User: The target is the OmpA-like transmembrane domain of an outer membrane protein from Vibrionaceae, and the binder is a 69-residue minibinder.

Target sequence: MGVGINGDNSRSALLTVGAEIYKEWSLESSMVFFTEDYKSEDGNGGKVKTDSDVFFFTLAPVYTYSLTQNFDVYGKAGLQIRRANTKTVFSGGDLKKDQKHTGTGSDIGYTYGFGIQYTTTQPIFADSRLRVRAGADWHKGFNGNDGVGTTDKPVFGFQAGLTF

Starting binder: RSRSALRIMSSLASLVAEVMQRLAKDRDDDDDFARDIRSFAALQLAFLAALDRDGDGRLYMDVFFPFDN

Co-folded model of the target and the binder:
């Protein structure tokens, strides 16, 4: 279980920090890293392998609505920076040697999302309470500048942490 | 708000940033990507410190660590 990532093989990690600033509003920043590896073949023995690393840095206001003492729903929308590194290898078929292409890119986009979170009533240590969040996030490029990691499909995810 | 909270959050943030850097280095990627991750982790910590300047807001931090299938 973990952050939902598109692709055949993926690893992911996430760090989100935030602070309540006014009533139901918080400011939140996330670092999201994931990998996405893709392979395909044509009918002539040619193969394409694409390996991608994607990193998002986001900054977003978040609105939280309490359903109960321990359960909240939230919505967020904000800006993001995407950094991606891609390596594509063409092999087989009519090629005598593998062809390798690499690319690195960054761009600015936006993100939005919503979900639910649970916070324990009692501290578990160091004056902190456990919190758990599950939700869906979209990561989008401005003006059609979508790329690896930015699509119309949501990323479903799960995260756990502490509130102080 | 306790100073202990900020120390705990900084330690966890450093740990997650290290995991991200290791994931980036375990792939055939250049060191520039890992350096950018370190830079953004530092920015997140500065953001957290700026938000905690008067200590009356509730701070939080969430993480997800990678899993192997």
């Amino acid at each position: 279980m973990g952050v939902g990532i598109n692709g055949d093989n993926s690893r992911s990690a996430l760090l989100t920090v935030g602070a309540e600033i006014y009533k139901e509003w918080s400011l939140e920043s996330s670092m999201v890293f994931f990998t996405e590896d893709y392979k395909s073949e044509d009918g002539n023995g040619g193969k394409v392998k694409t390996d991608s690393d994607v990193f998002f840095f986001t900054l977003a206001p978040v609105y939280t609505y309490s359903l109960t003492q321990n359960f909240d729903v939230y919505g967020k929308a904000g800006l993001q920076i995407r950094r991606a590194n891609t390596k594509t290898v063409f092999s087989g078929g009519d090629l005598k040697k593998d062809q390798k292409h690499t690319g690195t890119g960054s761009d600015i986009g936006y993100t939005y999302g919503f979900g639910i979170q649970y916070t324990t009533t009692q501290p578990i240590f160091a004056d902190s309470r456990l919190r758990v969040r599950a939700g869906a996030d979209w990561h989008k490029g401005f003006n059609g500048n979508d790329g690896v990691g930015t699509t119309d499909k949501p990323v479903f995810g799960f995260q756990a942490g502490l509130t102080f | 708000r306790s100073r202990s909270a900020l120390r705990i959050m900084s330690s966890l943030a450093s740990l997650v940033a290290e995991v991200m850097q290791r994931l980036a280095k375990d792939r055939d990627d250049d060191d520039d990507f890992a350096r950018d991750i370190r830079s953004f982790a530092a920015l997140q910590l500065a953001f957290l410190a700026a938000l905690d300047r008067d200590g009356d807001g509730r701070l939080y931090m969430d993480v997800f660590f990678p899993f192997d299938n």

Where does the binder sit?

Reply: Its short strand, around positions 59 to 64, slots between two target strands, forming backbone hydrogen bonds with L14 to E20 on one side and A160 to F164 on the other. Its two helices cover a largely hydrophobic target surface that includes L15, V17, M31, F33, F55 and F57, with R11, D37, D53 and R83 providing charges at the edge. Every structure and binding outcome here comes from a structure prediction model, with nothing measured.

User: What does M20Y do to the starting binder?

Reply: It is predicted to be deleterious. In the first helix, M20 nestles among the target's A13, L14, M31 and F33. With tyrosine, the model cannot place the binder reliably, perhaps because a rigid ring with a hydroxyl fits poorly where a flexible, nonpolar chain lies. The starting binder remains the running best.

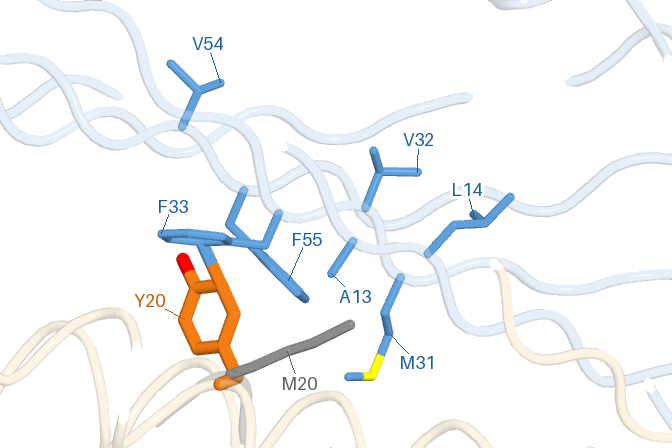
M20Y near target A13, L14, M31 and F33, with the old side chain gray, the new one orange and target residues blue. These views use one predicted model apiece and draw its polar contacts as dashes; the text follows the consensus of the predictions, so the two can differ.

User: What about L23Y/M61I?

Reply: This pair is predicted to be strongly beneficial and becomes the running best. In the first helix, Y23 keeps leucine's contacts with target R11 and F33 and also reaches S12, while binder D26 gains a salt bridge to R11. In the strand, I61 retains methionine's packing against target L15 and V17 and its backbone bond to L162. Tyrosine offers more surface and isoleucine favors strands, so either could contribute.

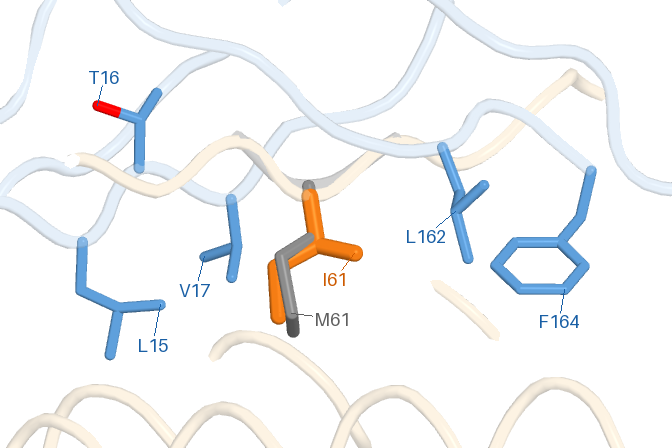
M61I beside target L15, V17 and L162.

User: How does D36S/D62E fare?

Reply: It is predicted to be strongly deleterious, leaving no dependable pose. Binder D36, in the second helix, forms a salt bridge with target R83, and strand residue D62 forms one with R131. Serine removes the first charge and glutamate holds the second farther out. Either might be responsible.

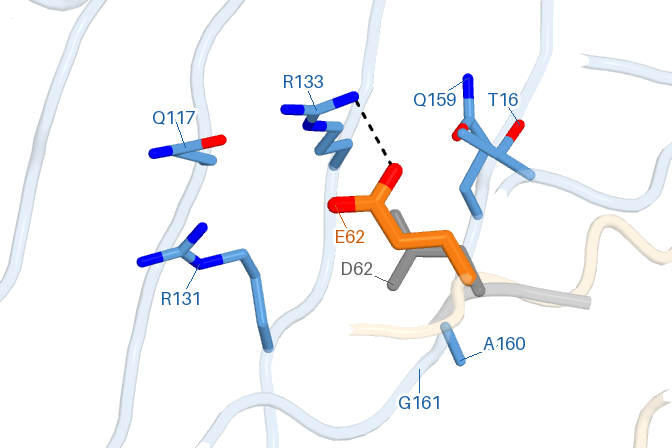
D62E near target T16, R131 and Q159.

User: And Y60L?

Reply: This edit alone is predicted to be highly deleterious, and the binder's placement becomes uncertain. From the strand, Y60 lies against target G18, A19, R131 and T163 and hydrogen bonds to E28. Glycine leaves space on a sheet that an aromatic ring can cover. Leucine probably fills it less well, and it has no hydroxyl.

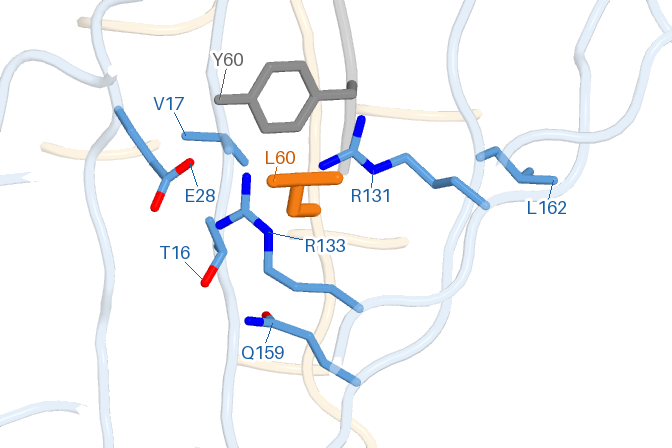
Y60L near target E28 and R131, with the variant laid onto the earlier pose.

User: What happens with D26H/I61V/D62E?

Reply: The combination is predicted to be strongly deleterious, with no reliable binding mode. Histidine removes the charge that pairs binder D26 with target R11, valine offers less bulk to target L15 and V17, and glutamate lengthens the partner of R131. D62E also appears in D36S/D62E, which makes it a suspect without isolating it.

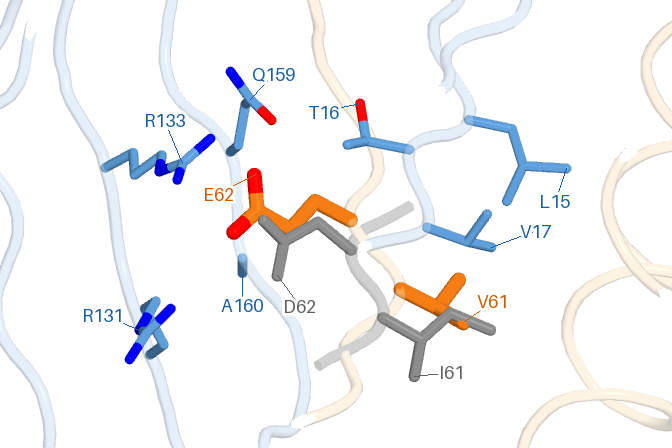
D62E and I61V near target L15, V17, R131 and Q159.

User: How about Y60E/P66N?

Reply: It is predicted to be severely deleterious, and the model cannot settle on a complex. Binder P66, in the loop after the strand, only grazes target S12 and A13, though it may stiffen the backbone. Glutamate at 60 removes the ring and could bring a negative charge near target E28, which seems the likelier problem given Y60L.

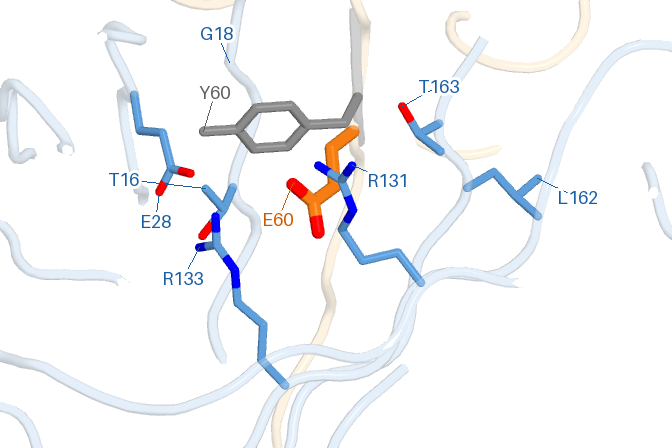
Y60E near target G18, E28, R131 and T163.

User: What follows from V16T/Y23G/R27E, all in the first helix?

Reply: Together they are predicted to be deleterious. T16 still touches target L15, but G23 keeps only faint contact where tyrosine covers R11, S12 and F33. Reversing the charge at 27 removes the salt bridges to target D37 and D53, leaving glutamate brushing N85 and K87. Binder D26 also loses target R11, and binder D30 comes close to the similarly charged D53. Lost packing and poorer charge matching may both matter.

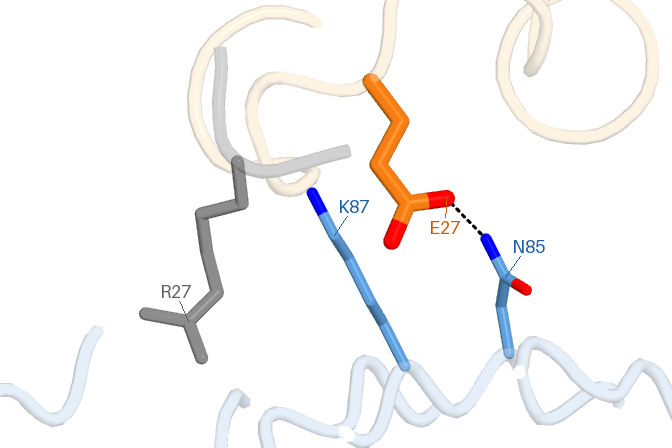
R27E near target N85 and K87, with the earlier binder laid onto the new pose.

User: What does A5V/R27N give?

Reply: This candidate is predicted to be strongly deleterious and has no trustworthy pose. Binder A5 rests against target F164, where branched valine may crowd the ring or strain the helix. Asparagine at 27 is too short and uncharged to reproduce arginine's salt bridges to target D37 and D53. The two effects cannot be separated.

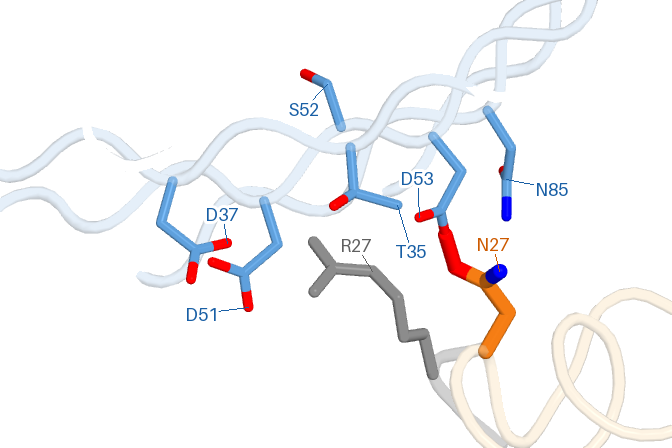
R27N near target T35, D37 and D53.

User: And I8L/A17M?

Reply: The pair is predicted to be highly deleterious, with the binder's position left unresolved. In the first helix, I8 leans on target F164, while A17 makes no lasting target contact. Leucine changes the shape and methionine adds bulk, but the contacts do not explain so large an effect.

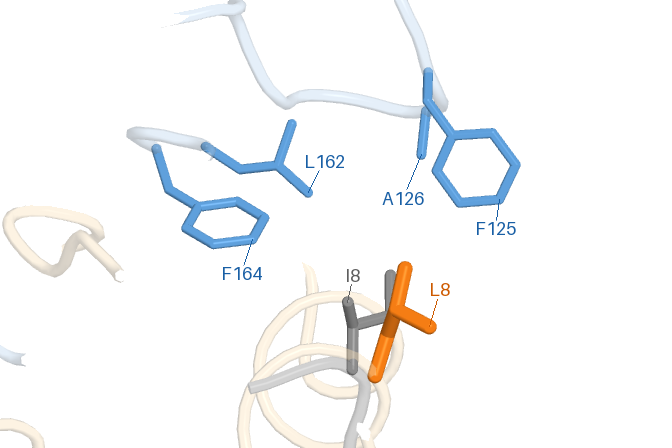
I8L near target F125, L162 and F164.

User: What is the outcome for F33Y/Y60H/I61V?

Reply: It is predicted to be strongly deleterious, and no convincing complex emerges. Binder F33, in the second helix, contacts the target's F33, D53, F55, R83 and N85, and tyrosine adds a hydroxyl there. Histidine at 60 may not span the distance to target E28, and valine at 61 trims the packing on L15 and V17. No single edit can be blamed.

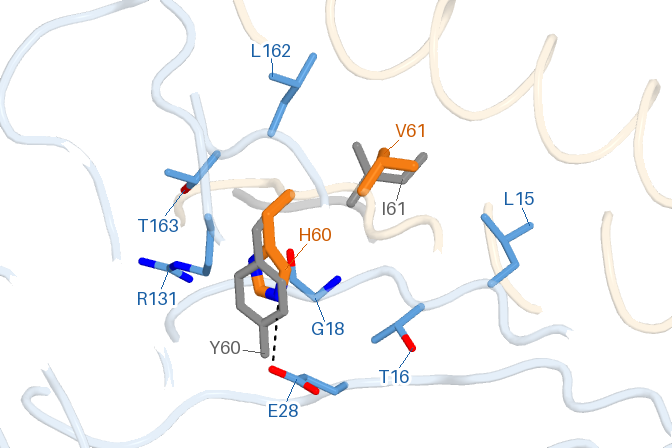
Y60H and I61V near target L15, G18, E28 and R131.

User: What about A13Y?

Reply: This edit is predicted to be severely deleterious. Binder A13, in the first helix, sits against target L15, and with tyrosine there the model finds no firm placement. The helix probably passes too close to the sheet to accommodate a ring.

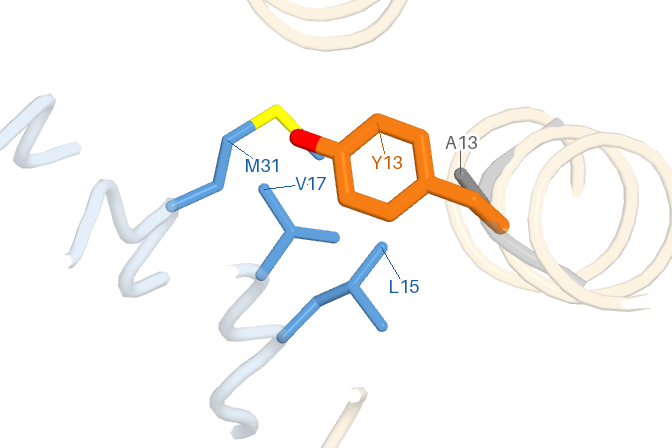
A13Y near target L15, V17 and M31.

User: How does F47I/Y60L turn out?

Reply: It is predicted to be strongly deleterious, again without a dependable pose. In the second helix, F47 spreads over target V17, L27, E28, S29 and L59, and isoleucine would cover less. Y60L has a large effect by itself, however, so this says little about position 47.

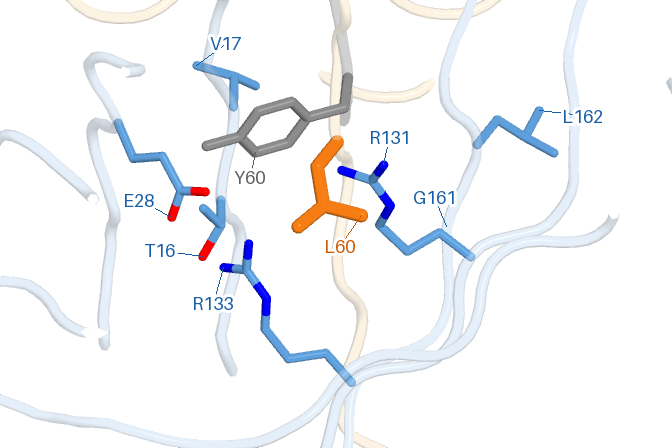
Y60L near target V17, E28 and R131.

User: And L59F?

Reply: The change is predicted to be highly deleterious, and the docking becomes uncertain. At the start of the binder's strand, L59 touches target A19 while its backbone bonds to T163 and F164. Phenylalanine is also hydrophobic, so its larger, flatter shape may be what disturbs the pairing.

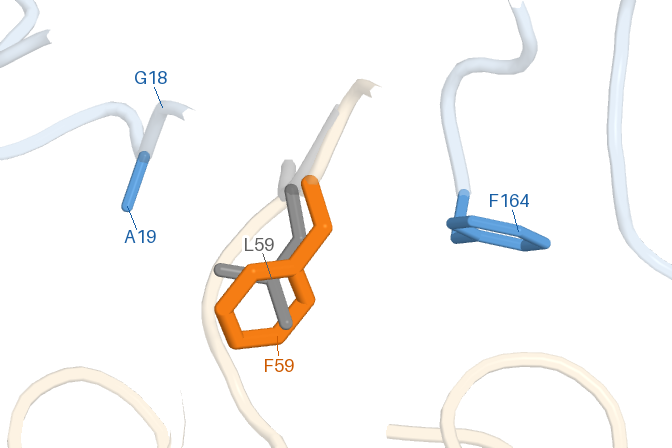
L59F near target G18, A19 and F164.

User: What does D30T do?

Reply: It is predicted to be strongly deleterious, with no reliable pose. Binder D30 lies in the loop between the helices and only skims target N85 and T104, so its contacts do not account for this. Aspartate might help shape the loop or cap the second helix.

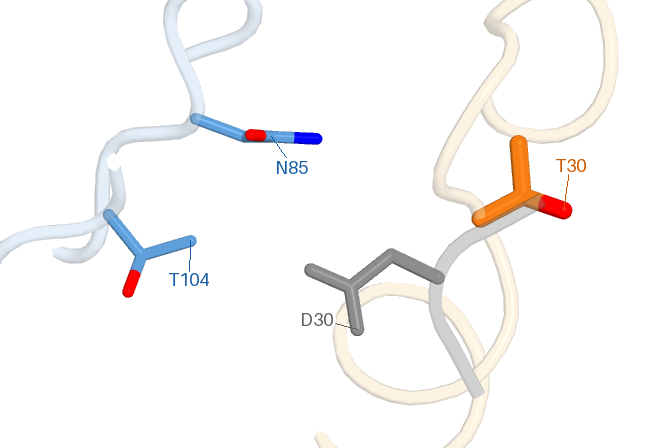
D30T near target N85 and T104.

User: What about F33E?

Reply: That edit is predicted to be severely deleterious, and the model cannot position the binder with confidence. It replaces a ring lying against the target's F33, D53, F55, R83 and N85 with a carboxylate. Although R83 is a possible partner, a negative charge beside D53 and the aromatic rings is probably costly.

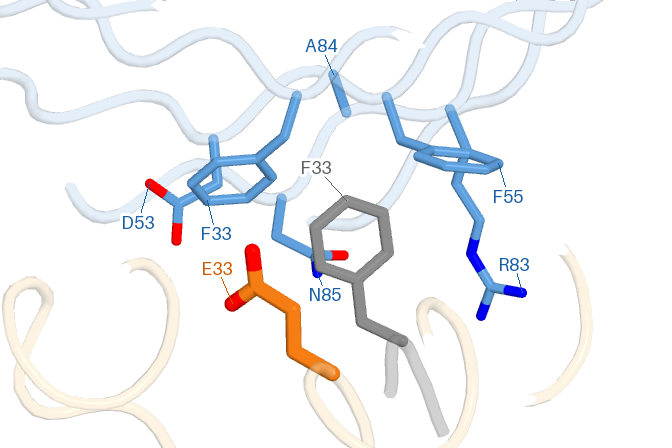
Binder F33E near target F33, D53, F55 and R83.

User: And F33T?

Reply: It is predicted to be beneficial and joins L23Y/M61I in the running best. Threonine touches less than phenylalanine, but keeps contact with target F33 and hydrogen bonds to N85. Binder M20, I37 and L51 gain packing on target L15, M31 and L27 respectively, while binder A41 loses M31. A small, uncharged residue may let the helices settle better, without glutamate's charge.

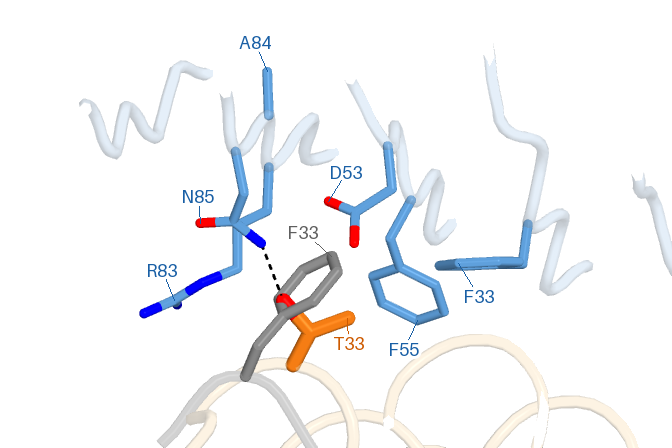
Binder F33T near target F33, F55 and N85.

User: How does A5M/L59Q/Y60E fare?

Reply: It is predicted to be strongly deleterious. The binder shifts, and M5 lacks alanine's contact with target F164. Q59 moves from target A19 to E20, while the backbone of E60 pairs with E20 instead of G18 and that of binder I61 bonds to F164. The strand thus appears to slip out of register. E60 gains salt bridges to target R129 and R131, but sits near the negative E20, and the new bridges do not make up for the losses.

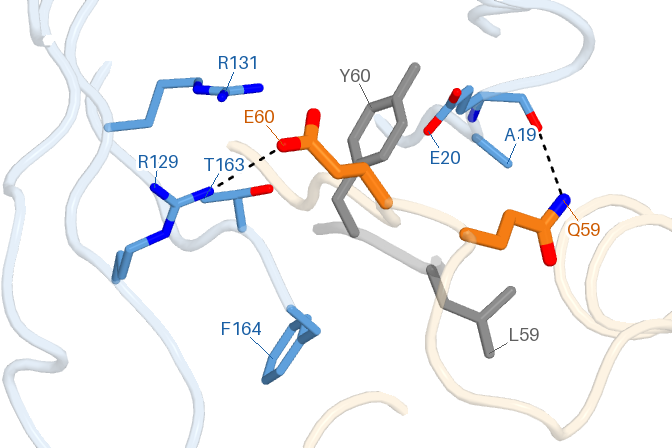
Y60E and L59Q near target E20, R129 and R131, with the earlier binder laid onto the new pose.

User: What happens with F40I/D56I/D68H?

Reply: This set is predicted to be beneficial, so all three edits enter the running best. In the second helix, I40 keeps target M31, F55 and F57 but gives up I81. Neither loop aspartate has a steady target contact, whereas I56 brushes target E20 and H68 packs against R11. Binder I8 and T33 gain target F125 and F55 respectively, though some contacts go, including binder L43 with F57. Added loop contacts or repacking could explain the gain.

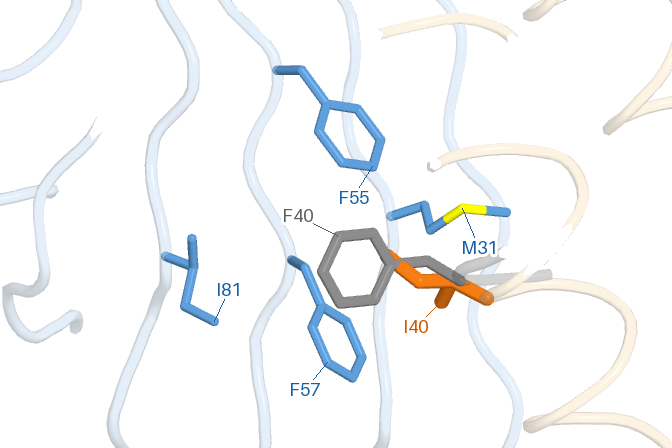
F40I near target M31, F55, F57 and I81.

User: And M9I/N69Q?

Reply: The pair is predicted to be deleterious. In the first helix, I9 still packs against target F164, while terminal Q69 loses asparagine's light touch on target D8 and N9. Binder R1 loses its packing on F164, and D62 its hydrogen bond to target Q159. Packing increases elsewhere, so the contacts offer only a partial explanation.

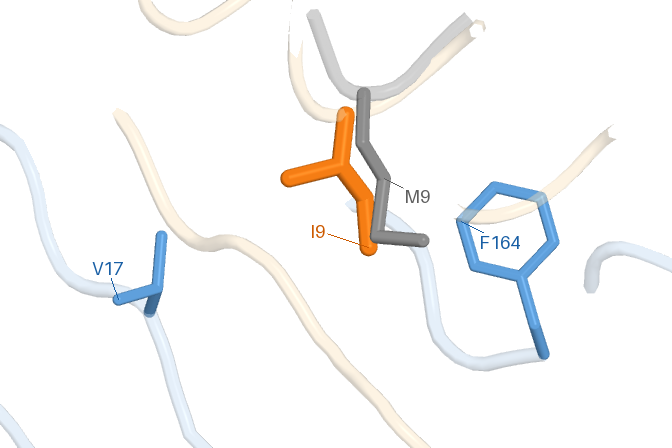
M9I near target V17 and F164.

User: Which design comes out best overall?

Reply: The one carrying L23Y/F33T/F40I/D56I/M61I/D68H. It has a confidently modelled interface and is predicted to be a large improvement on the start.

Final binder: RSRSALRIMSSLASLVAEVMQRYAKDRDDDDDTARDIRSIAALQLAFLAALDRDGIGRLYIDVFFPFHN

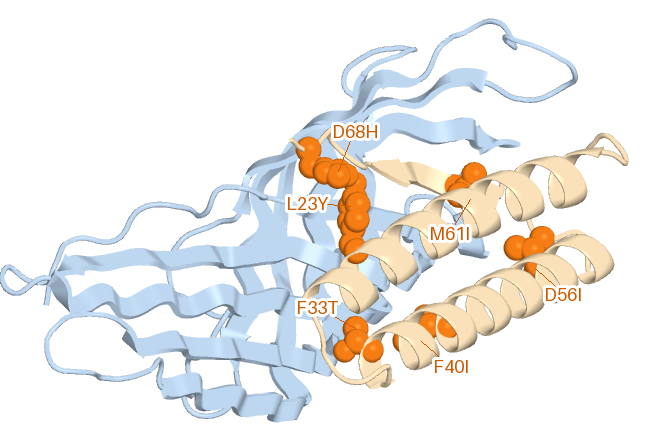
The final complex, with the target pale blue, the binder pale orange and side chains that differ from the start as orange spheres.

User: What does this target want from a binder?

Reply: The predictions favor a strand paired with both target edges. On the binder, that means leucine at 59 beside target A19, tyrosine at 60 covering G18 and bonding to E28, isoleucine at 61 against L15 and V17, and aspartate at 62 facing R131. The evidence at 61 and 62 comes only from combined edits.

In the helices, they favor closely fitted side chains: alanine at 13 against target L15, methionine at 20 against M31 and F33, and small, uncharged threonine at 33. The best design also has A5, I8 and M9 around target F164, Y23 over R11 and F33, and I40 over M31, F55 and F57. At the edge, binder D26, R27 and D36 complement target R11, D37 and R83, although none is tested alone.

The predictions argue against large rings at 13, 20 and 59, glutamate at 33, and replacing Y60. They also favor keeping binder D30, even though it hardly meets the target.